Scientist: A tryptophan on one of the helices is the most distinctive residue of this site. The target is a four helix bundle protein from Gammaproteobacteria, and the binder is a 94-residue minibinder.

The target sequence is: MTSRFQPPPIIKAAERLLVDIEQAVRAFPRYHRYQIGKNLREHAMTVSHRAGRAWRDRAHQRRWVEQLVWDIDELKQYLQTAKLLQAFRSFRQFEHLARQAEQLGAQAGGWRRQLNSPPAQNAEGRRAVPQRGQKLSTCTASAEANP

The starting design is: SPSVIDALIRILLQLLQLFSDYRRSGGGASAAEREAFRQELARLARQFRQALKKAKASGDDAEQIRFVRKAFFWLWRQARREAKRDQRRQREAA

Folding the sequences together gives this model.
């Protein structure tokens, strides 16, 4: 019996982006669907898997979060390329996905920053105004202050 | 025809892969690696221009050919800027 708990917001956000990309690619013109569209789906899947792995693999969490930041930047690059190719049904569809990817990147970047913070600087948790909710990097981050 | 657009898109995807591989070095590329990357960028641009000439001669799909050309050179310029930025950082660190 597994314990019940809520996944972190970044996991839900990555899953939502994957679903939305799958829907968008289904509407691509045929020759974009199986080239750039395939790449988009693969990168979105990688982002989702990486977020989950970063959450579950505490021993290598810092490394997985670095990879996650990289994977999101890669996905953004493919989204922009697909937009320039006119593969999206509308600019609004592209804009929706781009906004999701930007928000996801901000979350991953924040997670990376928390994991890289020295423990001596963590007098007020996430700073002066801690956010409520589950924060994978904030609550359980270990100090990596030693060189 | 679809085959001429496919050829252009294939070269574009090769550029994406080349740029991705370069960025995996995380800014730690040596001068030799940066030069090899710039040479590969130049080679892909030559390949793309040759494929573009054939595609334009076909007389079909002019709008799609324009979109693929725009996407390729937009990405190509970004890749060139990344290598130049790395070189500048390395000089300033010295």
């Amino acid at each position: 019996m597994t314990s019940r708990f809520q996944p972190p917001p970044i996991i839900k956000a990555a899953e939502r982006l994957l679903v939305d990309i799958e829907q968008a690619v289904r509407a691509f013109p045929r020759y974009h669907r199986y080239q750039i569209g395939k790449n988009l789906r693969e990168h979105a899947m990688t982002v989702s898997h990486r977020a989950g792995r970063a959450w579950r693999d505490r021993a290598h969490q810092r490394r997985w979060v670095e990879q996650l930041v990289w994977d999101i930047d890669e996905l953004k690059q493919y989204l922009q390329t697909a937009k320039l190719l006119q593969a999206f049904r509308s600019f609004r569809q592209f804009e929706h996905l781009a906004r999701q990817a930007e928000q996801l990147g901000a979350q991953a970047g924040g997670w990376r920053r928390q994991l890289n913070s020295p423990p001596a600087q963590n007098a007020e948790g996430r700073r002066a105004v801690p956010q409520r909710g589950q924060k994978l990097s904030t609550c359980t981050a270990s100090a990596e202050a030693n060189p | 025809s679809p085959s001429v657009i496919d050829a252009l898109i294939r070269i574009l995807l090769q550029l994406l892969q080349l740029f991705s591989d370069y960025r995996r070095s995380g800014g730690g590329a040596s001068a030799a690696e940066r030069e090899a990357f710039r040479q590969e960028l130049a080679r892909l641009a030559r390949q793309f221009r040759q494929a573009l000439k054939k595609a334009k001669a076909s007389g079909d799909d002019a709008e799609q050919i324009r979109f693929v050309r725009k996407a390729f050179f937009w990405l190509w310029r970004q890749a060139r800027r990344e290598a130049k930025r790395d070189q500048r950082r390395q000089r300033e660190a010295a």

How do they meet?

Colleague: All structures and binding outcomes here come from computation, not from measurement. The binder's first helix runs from target Y31 and Q35 to that tryptophan, W70, while its third helix meets target Y31 and the stretch from Q80 to Q86.

Scientist: Each candidate mutates the binder and is compared with the best design so far. What does L12N do in the first helix?

Colleague: It is predicted to be strongly deleterious. L12 rests against target T81 and L85, whereas asparagine only grazes L85. A polar amide probably suits this largely nonpolar patch poorly, and new contacts from binder I9 and L13 do not compensate.

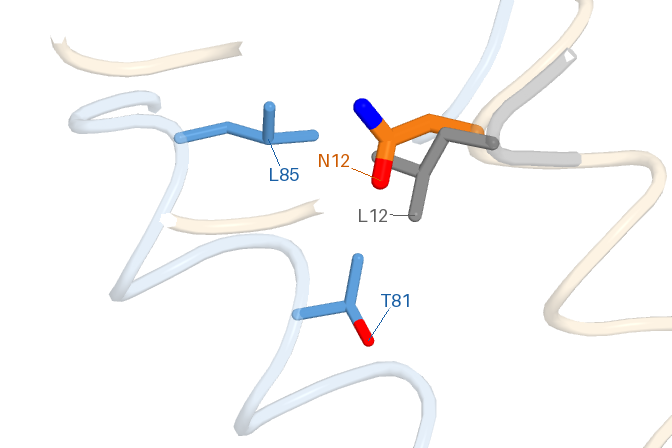
L12N beside target T81 and L85, with the old side chain gray, the new one orange and target residues blue. Dashes in these pictures mark polar contacts in a single prediction; a bond that most other predictions lack is treated as absent in the text.

Scientist: And A71K, in the third helix?

Colleague: The calculation heavily disfavors it. A71 sits against target L84 and L85, and with lysine the binder cannot be placed reliably. A long, charged side chain may not fit against those leucines.

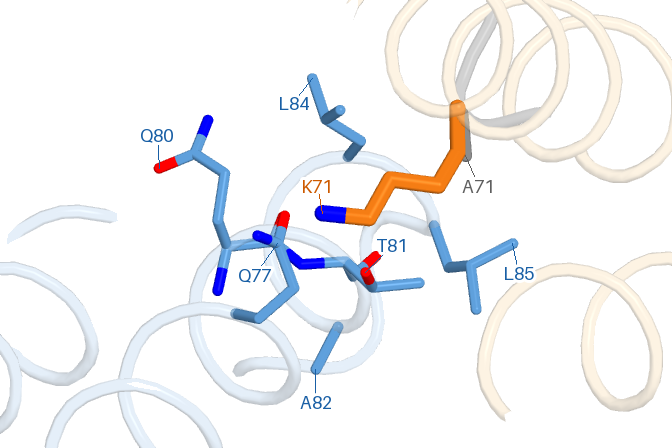
A71K laid onto the earlier design's pose, near target T81, L84 and L85.

Scientist: What about S1G, at the start of the chain?

Colleague: That is predicted to be neutral. Neither residue keeps contact with the target, and a new hydrogen bond from binder D61 to target Y31 brings no evident gain. The starting design stays.

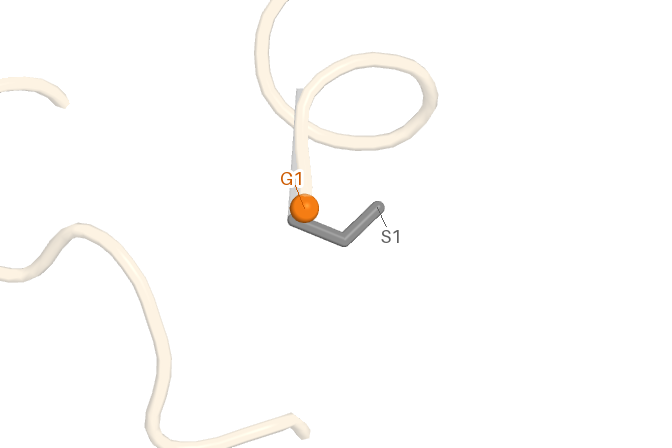
S1G, with no target residue close enough to draw.

Scientist: How does S20L/L75P fare, with one mutation in each of those helices?

Colleague: It is predicted to stabilize the complex and becomes the best design so far. S20 hydrogen bonds to target E74, while leucine lies across E74, Q77 and Y78. Binder Q17 also gains a hydrogen bond to target Y78, and binder R24 a salt bridge to target D71. In the third helix, L75 only brushes target Q77, and proline has no lasting contact. The leucine's broader coverage is a plausible cause, but neither mutation is tested alone.

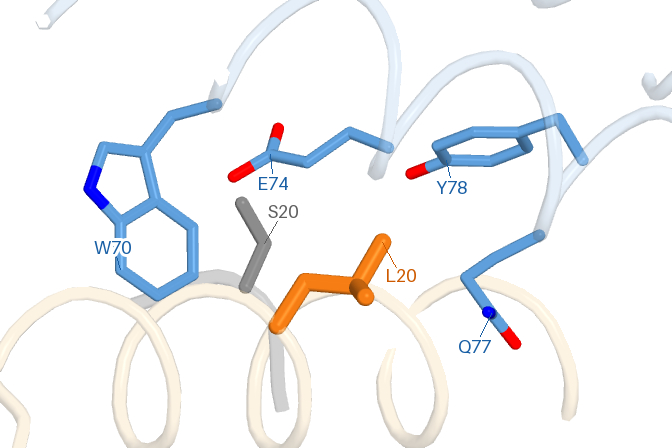
S20L among target W70, E74, Q77 and Y78.

Scientist: With that pair carried forward, what does Q64L do in the third helix?

Colleague: It is predicted to destabilize the complex greatly. Q64 hydrogen bonds to target Y31, which a leucine side chain cannot do. That loss may matter, though the candidate has no dependable bound arrangement to inspect.

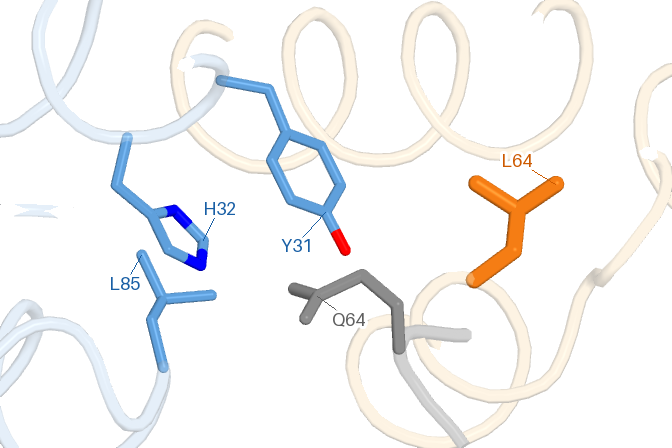
Q64L superimposed on the earlier design's pose, with target Y31, H32 and L85.

Scientist: Back in the first helix, what about L13S?

Colleague: This is strongly disfavored by the calculation. L13 leans on target Q35, and with serine the binder's placement becomes uncertain. Serine is probably too small and polar to cover the same surface.

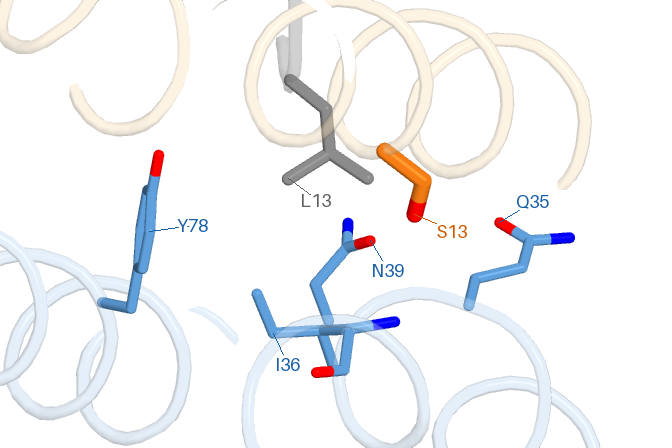
L13S near target Q35, I36, N39 and Y78.

Scientist: What comes of I9Q/F67S?

Colleague: The pair is predicted to be neutral and is not kept. In the first helix, glutamine retains I9's contact with target Q35 and adds hydrogen bonds to target H32 and the Y31 backbone. In the third, position 67 trades target Q86 for L85. Binder L13 and R24 gain contacts, but binder Q17 loses its bond to target Y78, and binder A71 leaves target L84. The gains and losses may cancel.

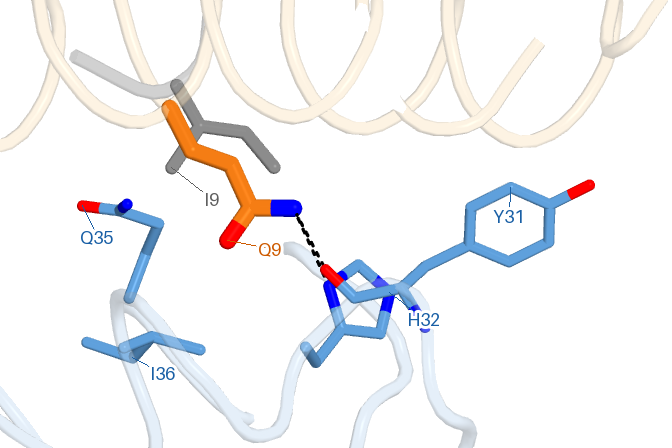
I9Q with target Y31, H32, Q35 and I36.

Scientist: And R23H/V68K?

Colleague: Together they are predicted to be severely deleterious. In the best design so far, first-helix R23 lies against target W70 and forms a salt bridge with target D73, while third-helix V68 touches target L85. The candidate finds no convincing placement. Histidine is shorter than arginine and mostly uncharged, and lysine brings charge to a nonpolar contact, so either could be responsible.

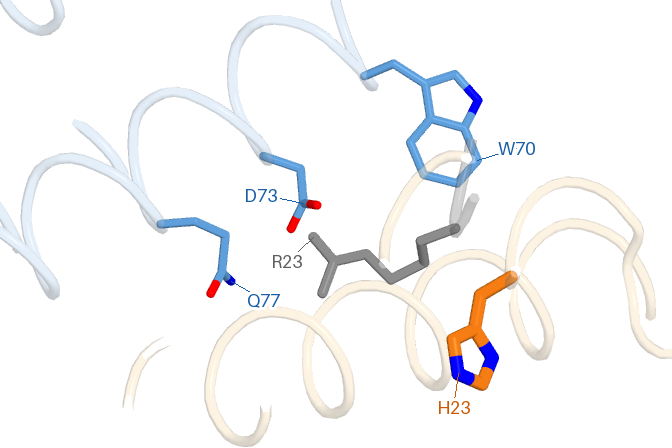
R23H laid onto the earlier design's pose, beside target W70, D73 and Q77.

Scientist: What happens with L16F, in the first helix?

Colleague: A large destabilization of the complex is predicted. L16 nestles against target Y78 and T81, and phenylalanine leaves the binding geometry unresolved. Both are hydrophobic, so the trouble is probably the ring's bulk or shape.

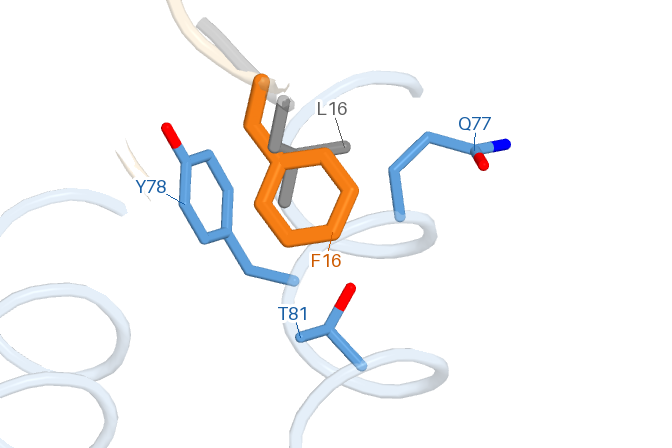
L16F overlaid on the earlier design's pose, with target Q77, Y78 and T81.

Scientist: How about R23L/Q78A?

Colleague: The calculation disfavors it. Leucine keeps R23's contact with target W70 but gives up the salt bridge to D73. In the third helix, alanine drops Q78's faint contact with target Q77, and binder Q17 also loses its bond to target Y78. The missing charge may explain the result, but its effect is not isolated.

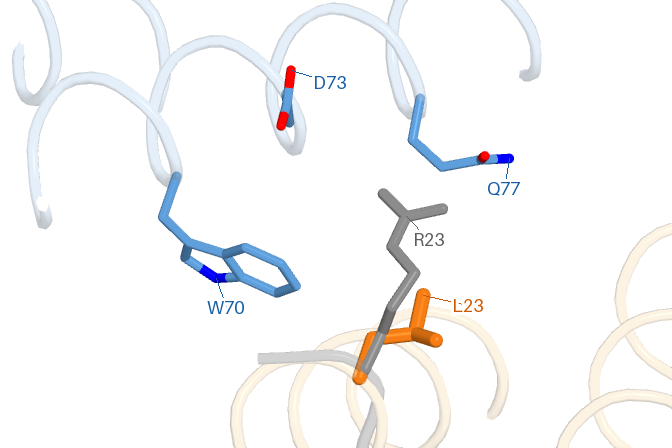
R23L beside target W70, D73 and Q77.

Scientist: What does Q64F give?

Colleague: It is predicted to be highly deleterious, and no trustworthy complex emerges. Like leucine, phenylalanine cannot replace Q64's hydrogen bond to target Y31. Both results suggest that this position prefers a polar side chain to a hydrophobic one.

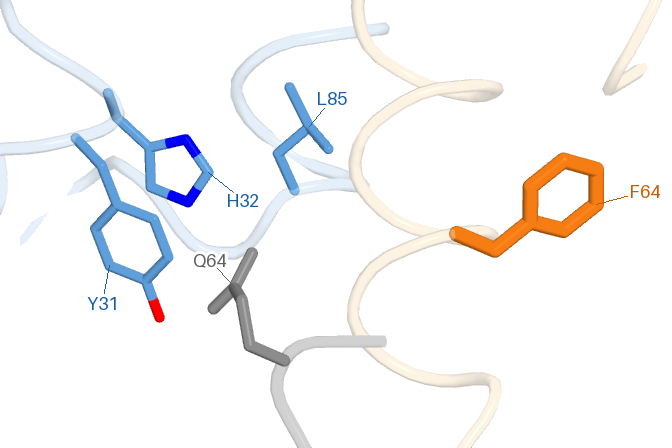
Q64F laid onto the earlier design's pose, near target Y31, H32 and L85.

Scientist: And G27A, in the loop after the first helix?

Colleague: That is predicted to be beneficial, making this candidate the best design so far. Neither residue holds a steady contact with the target, so contacts do not explain it. Alanine might help by restricting the loop's flexibility.

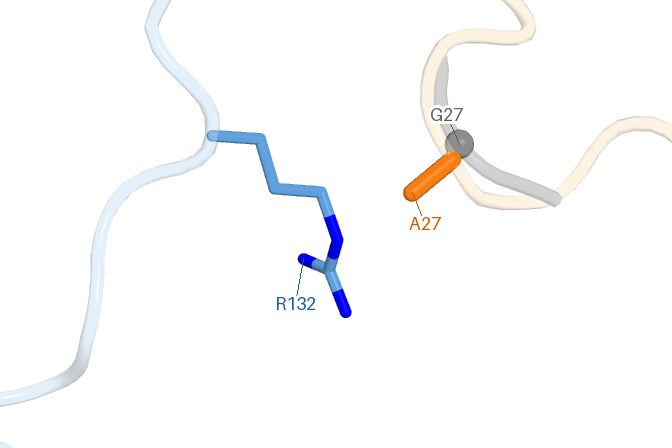
G27A, with the old binder laid onto the new pose and target R132 drawn.

Scientist: With G27A added, what does Q17K/G26S do?

Colleague: The calculation is indifferent to it, so it is set aside. First-helix Q17 hydrogen bonds to target Y78, which lysine merely skims. Loop position 26 has no regular partner either way, and binder K70 gains a contact with target L84. The Q17 bond appears dispensable in this setting.

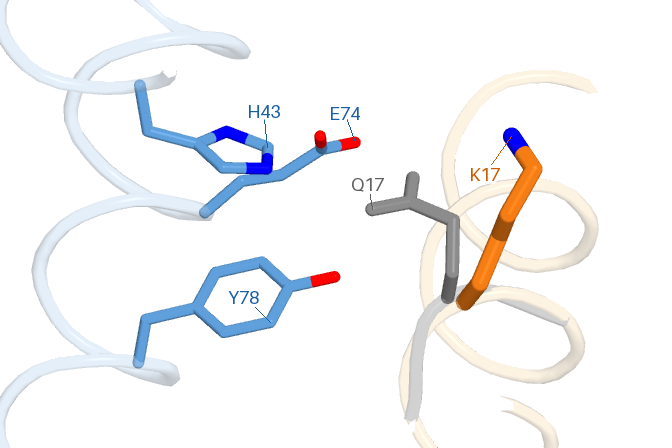
Q17K with target H43, E74 and Y78.

Scientist: What about V68I/F73L, both in the third helix?

Colleague: A neutral effect is predicted, and neither is retained. Isoleucine meets target L85 as valine does, consistent with their similar branched, nonpolar side chains. Binder position 73 makes no sustained target contact before or after.

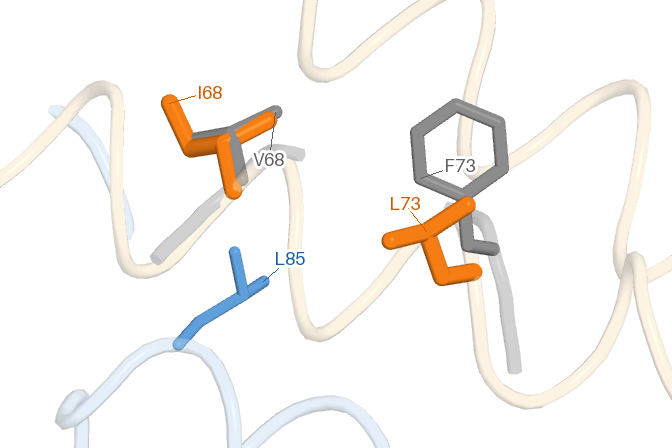
V68I/F73L, shown with target L85.

Scientist: How does R24F fare, toward the end of the first helix?

Colleague: It is predicted to destabilize the complex sharply. R24 forms salt bridges with target D71 and E74, hydrogen bonds to target Q67 and the W70 backbone, and lies against W70, although it is near the like charge of target R50. Phenylalanine keeps only the packing with W70, and binder R23 loses its own contact there. An aromatic ring apparently cannot replace that polar network.

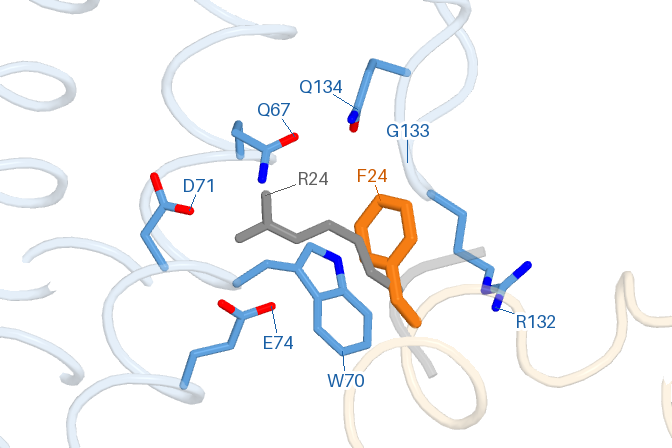
R24F among target Q67, W70, D71 and E74.

Scientist: And D6E, near that helix's other end?

Colleague: It is predicted to be neutral, so D6 stays. Aspartate hydrogen bonds to target Q35, while the longer glutamate settles against target Y31, as does binder I9. These seem to be comparable alternatives.

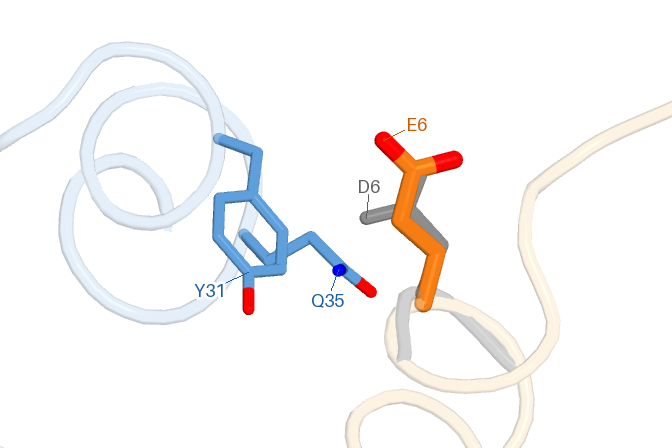
D6E beside target Y31 and Q35.

Scientist: What does F67D/R77P do in the third helix?

Colleague: This candidate is disfavored by the calculation. Aspartate touches target Q86 as F67 does, and binder position 77 has no persistent contact in either form, so the contacts offer no explanation. Proline may disturb the helix, or aspartate may suit the nearby leucines poorly.

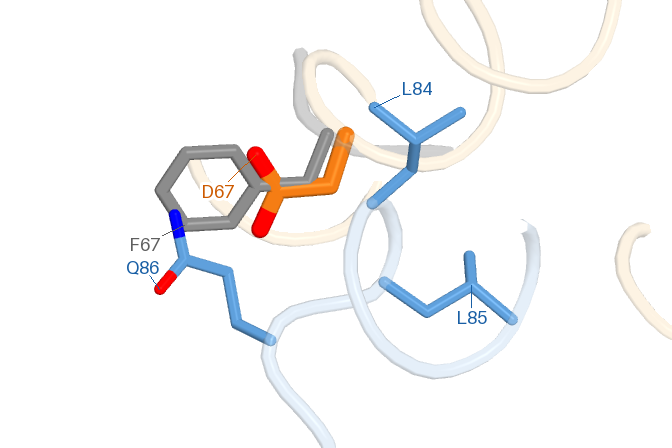
F67D near target L84, L85 and Q86.

Scientist: Which design is best overall?

Colleague: The one carrying S20L/G27A/L75P. The calculation favors it strongly over the start, and its interface is predicted with confidence.

Its sequence is: SPSVIDALIRILLQLLQLFLDYRRSGAGASAAEREAFRQELARLARQFRQALKKAKASGDDAEQIRFVRKAFFWPWRQARREAKRDQRRQREAA

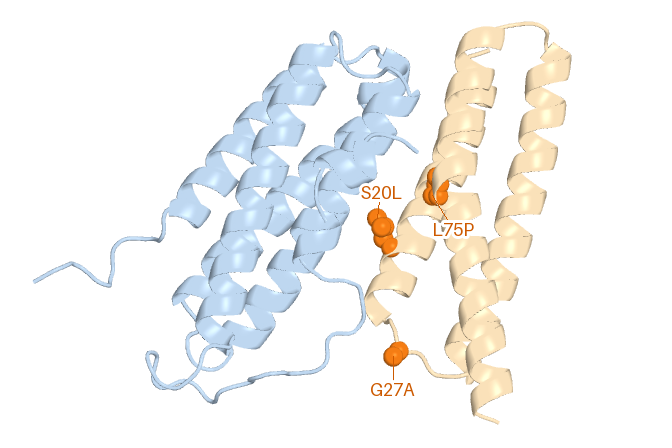
The whole final complex, with the target pale blue, the binder pale orange and the side chains changed by S20L/G27A/L75P as orange spheres.

Scientist: So what does this target want from a binder?

Colleague: The predictions favor a row of leucines along the binder's first helix: L12 against target T81 and L85, L13 against Q35 and I36, and L16 against Y78 and T81. Binder L20 extends the row to target E74, Q77 and Y78, though its benefit is seen only together with L75P. Beyond it, they favor arginine at binder position 24, and probably 23, to combine contact with target W70 and salt bridges to the surrounding acidic residues.

On the third helix, they favor glutamine at 64 beside target Y31, and valine or isoleucine at 68 and a small alanine at 71 against target L85. Alanine is preferred to glycine at loop position 27, while binder positions 6, 9 and 17 tolerate the polar replacements tried.

The predictions argue against small or polar replacements for binder L12 and L13, phenylalanine at 16 or 24, and hydrophobic side chains at 64. They also disfavor lysine at 71, and possibly at 68, where the binder faces the target's leucine patch.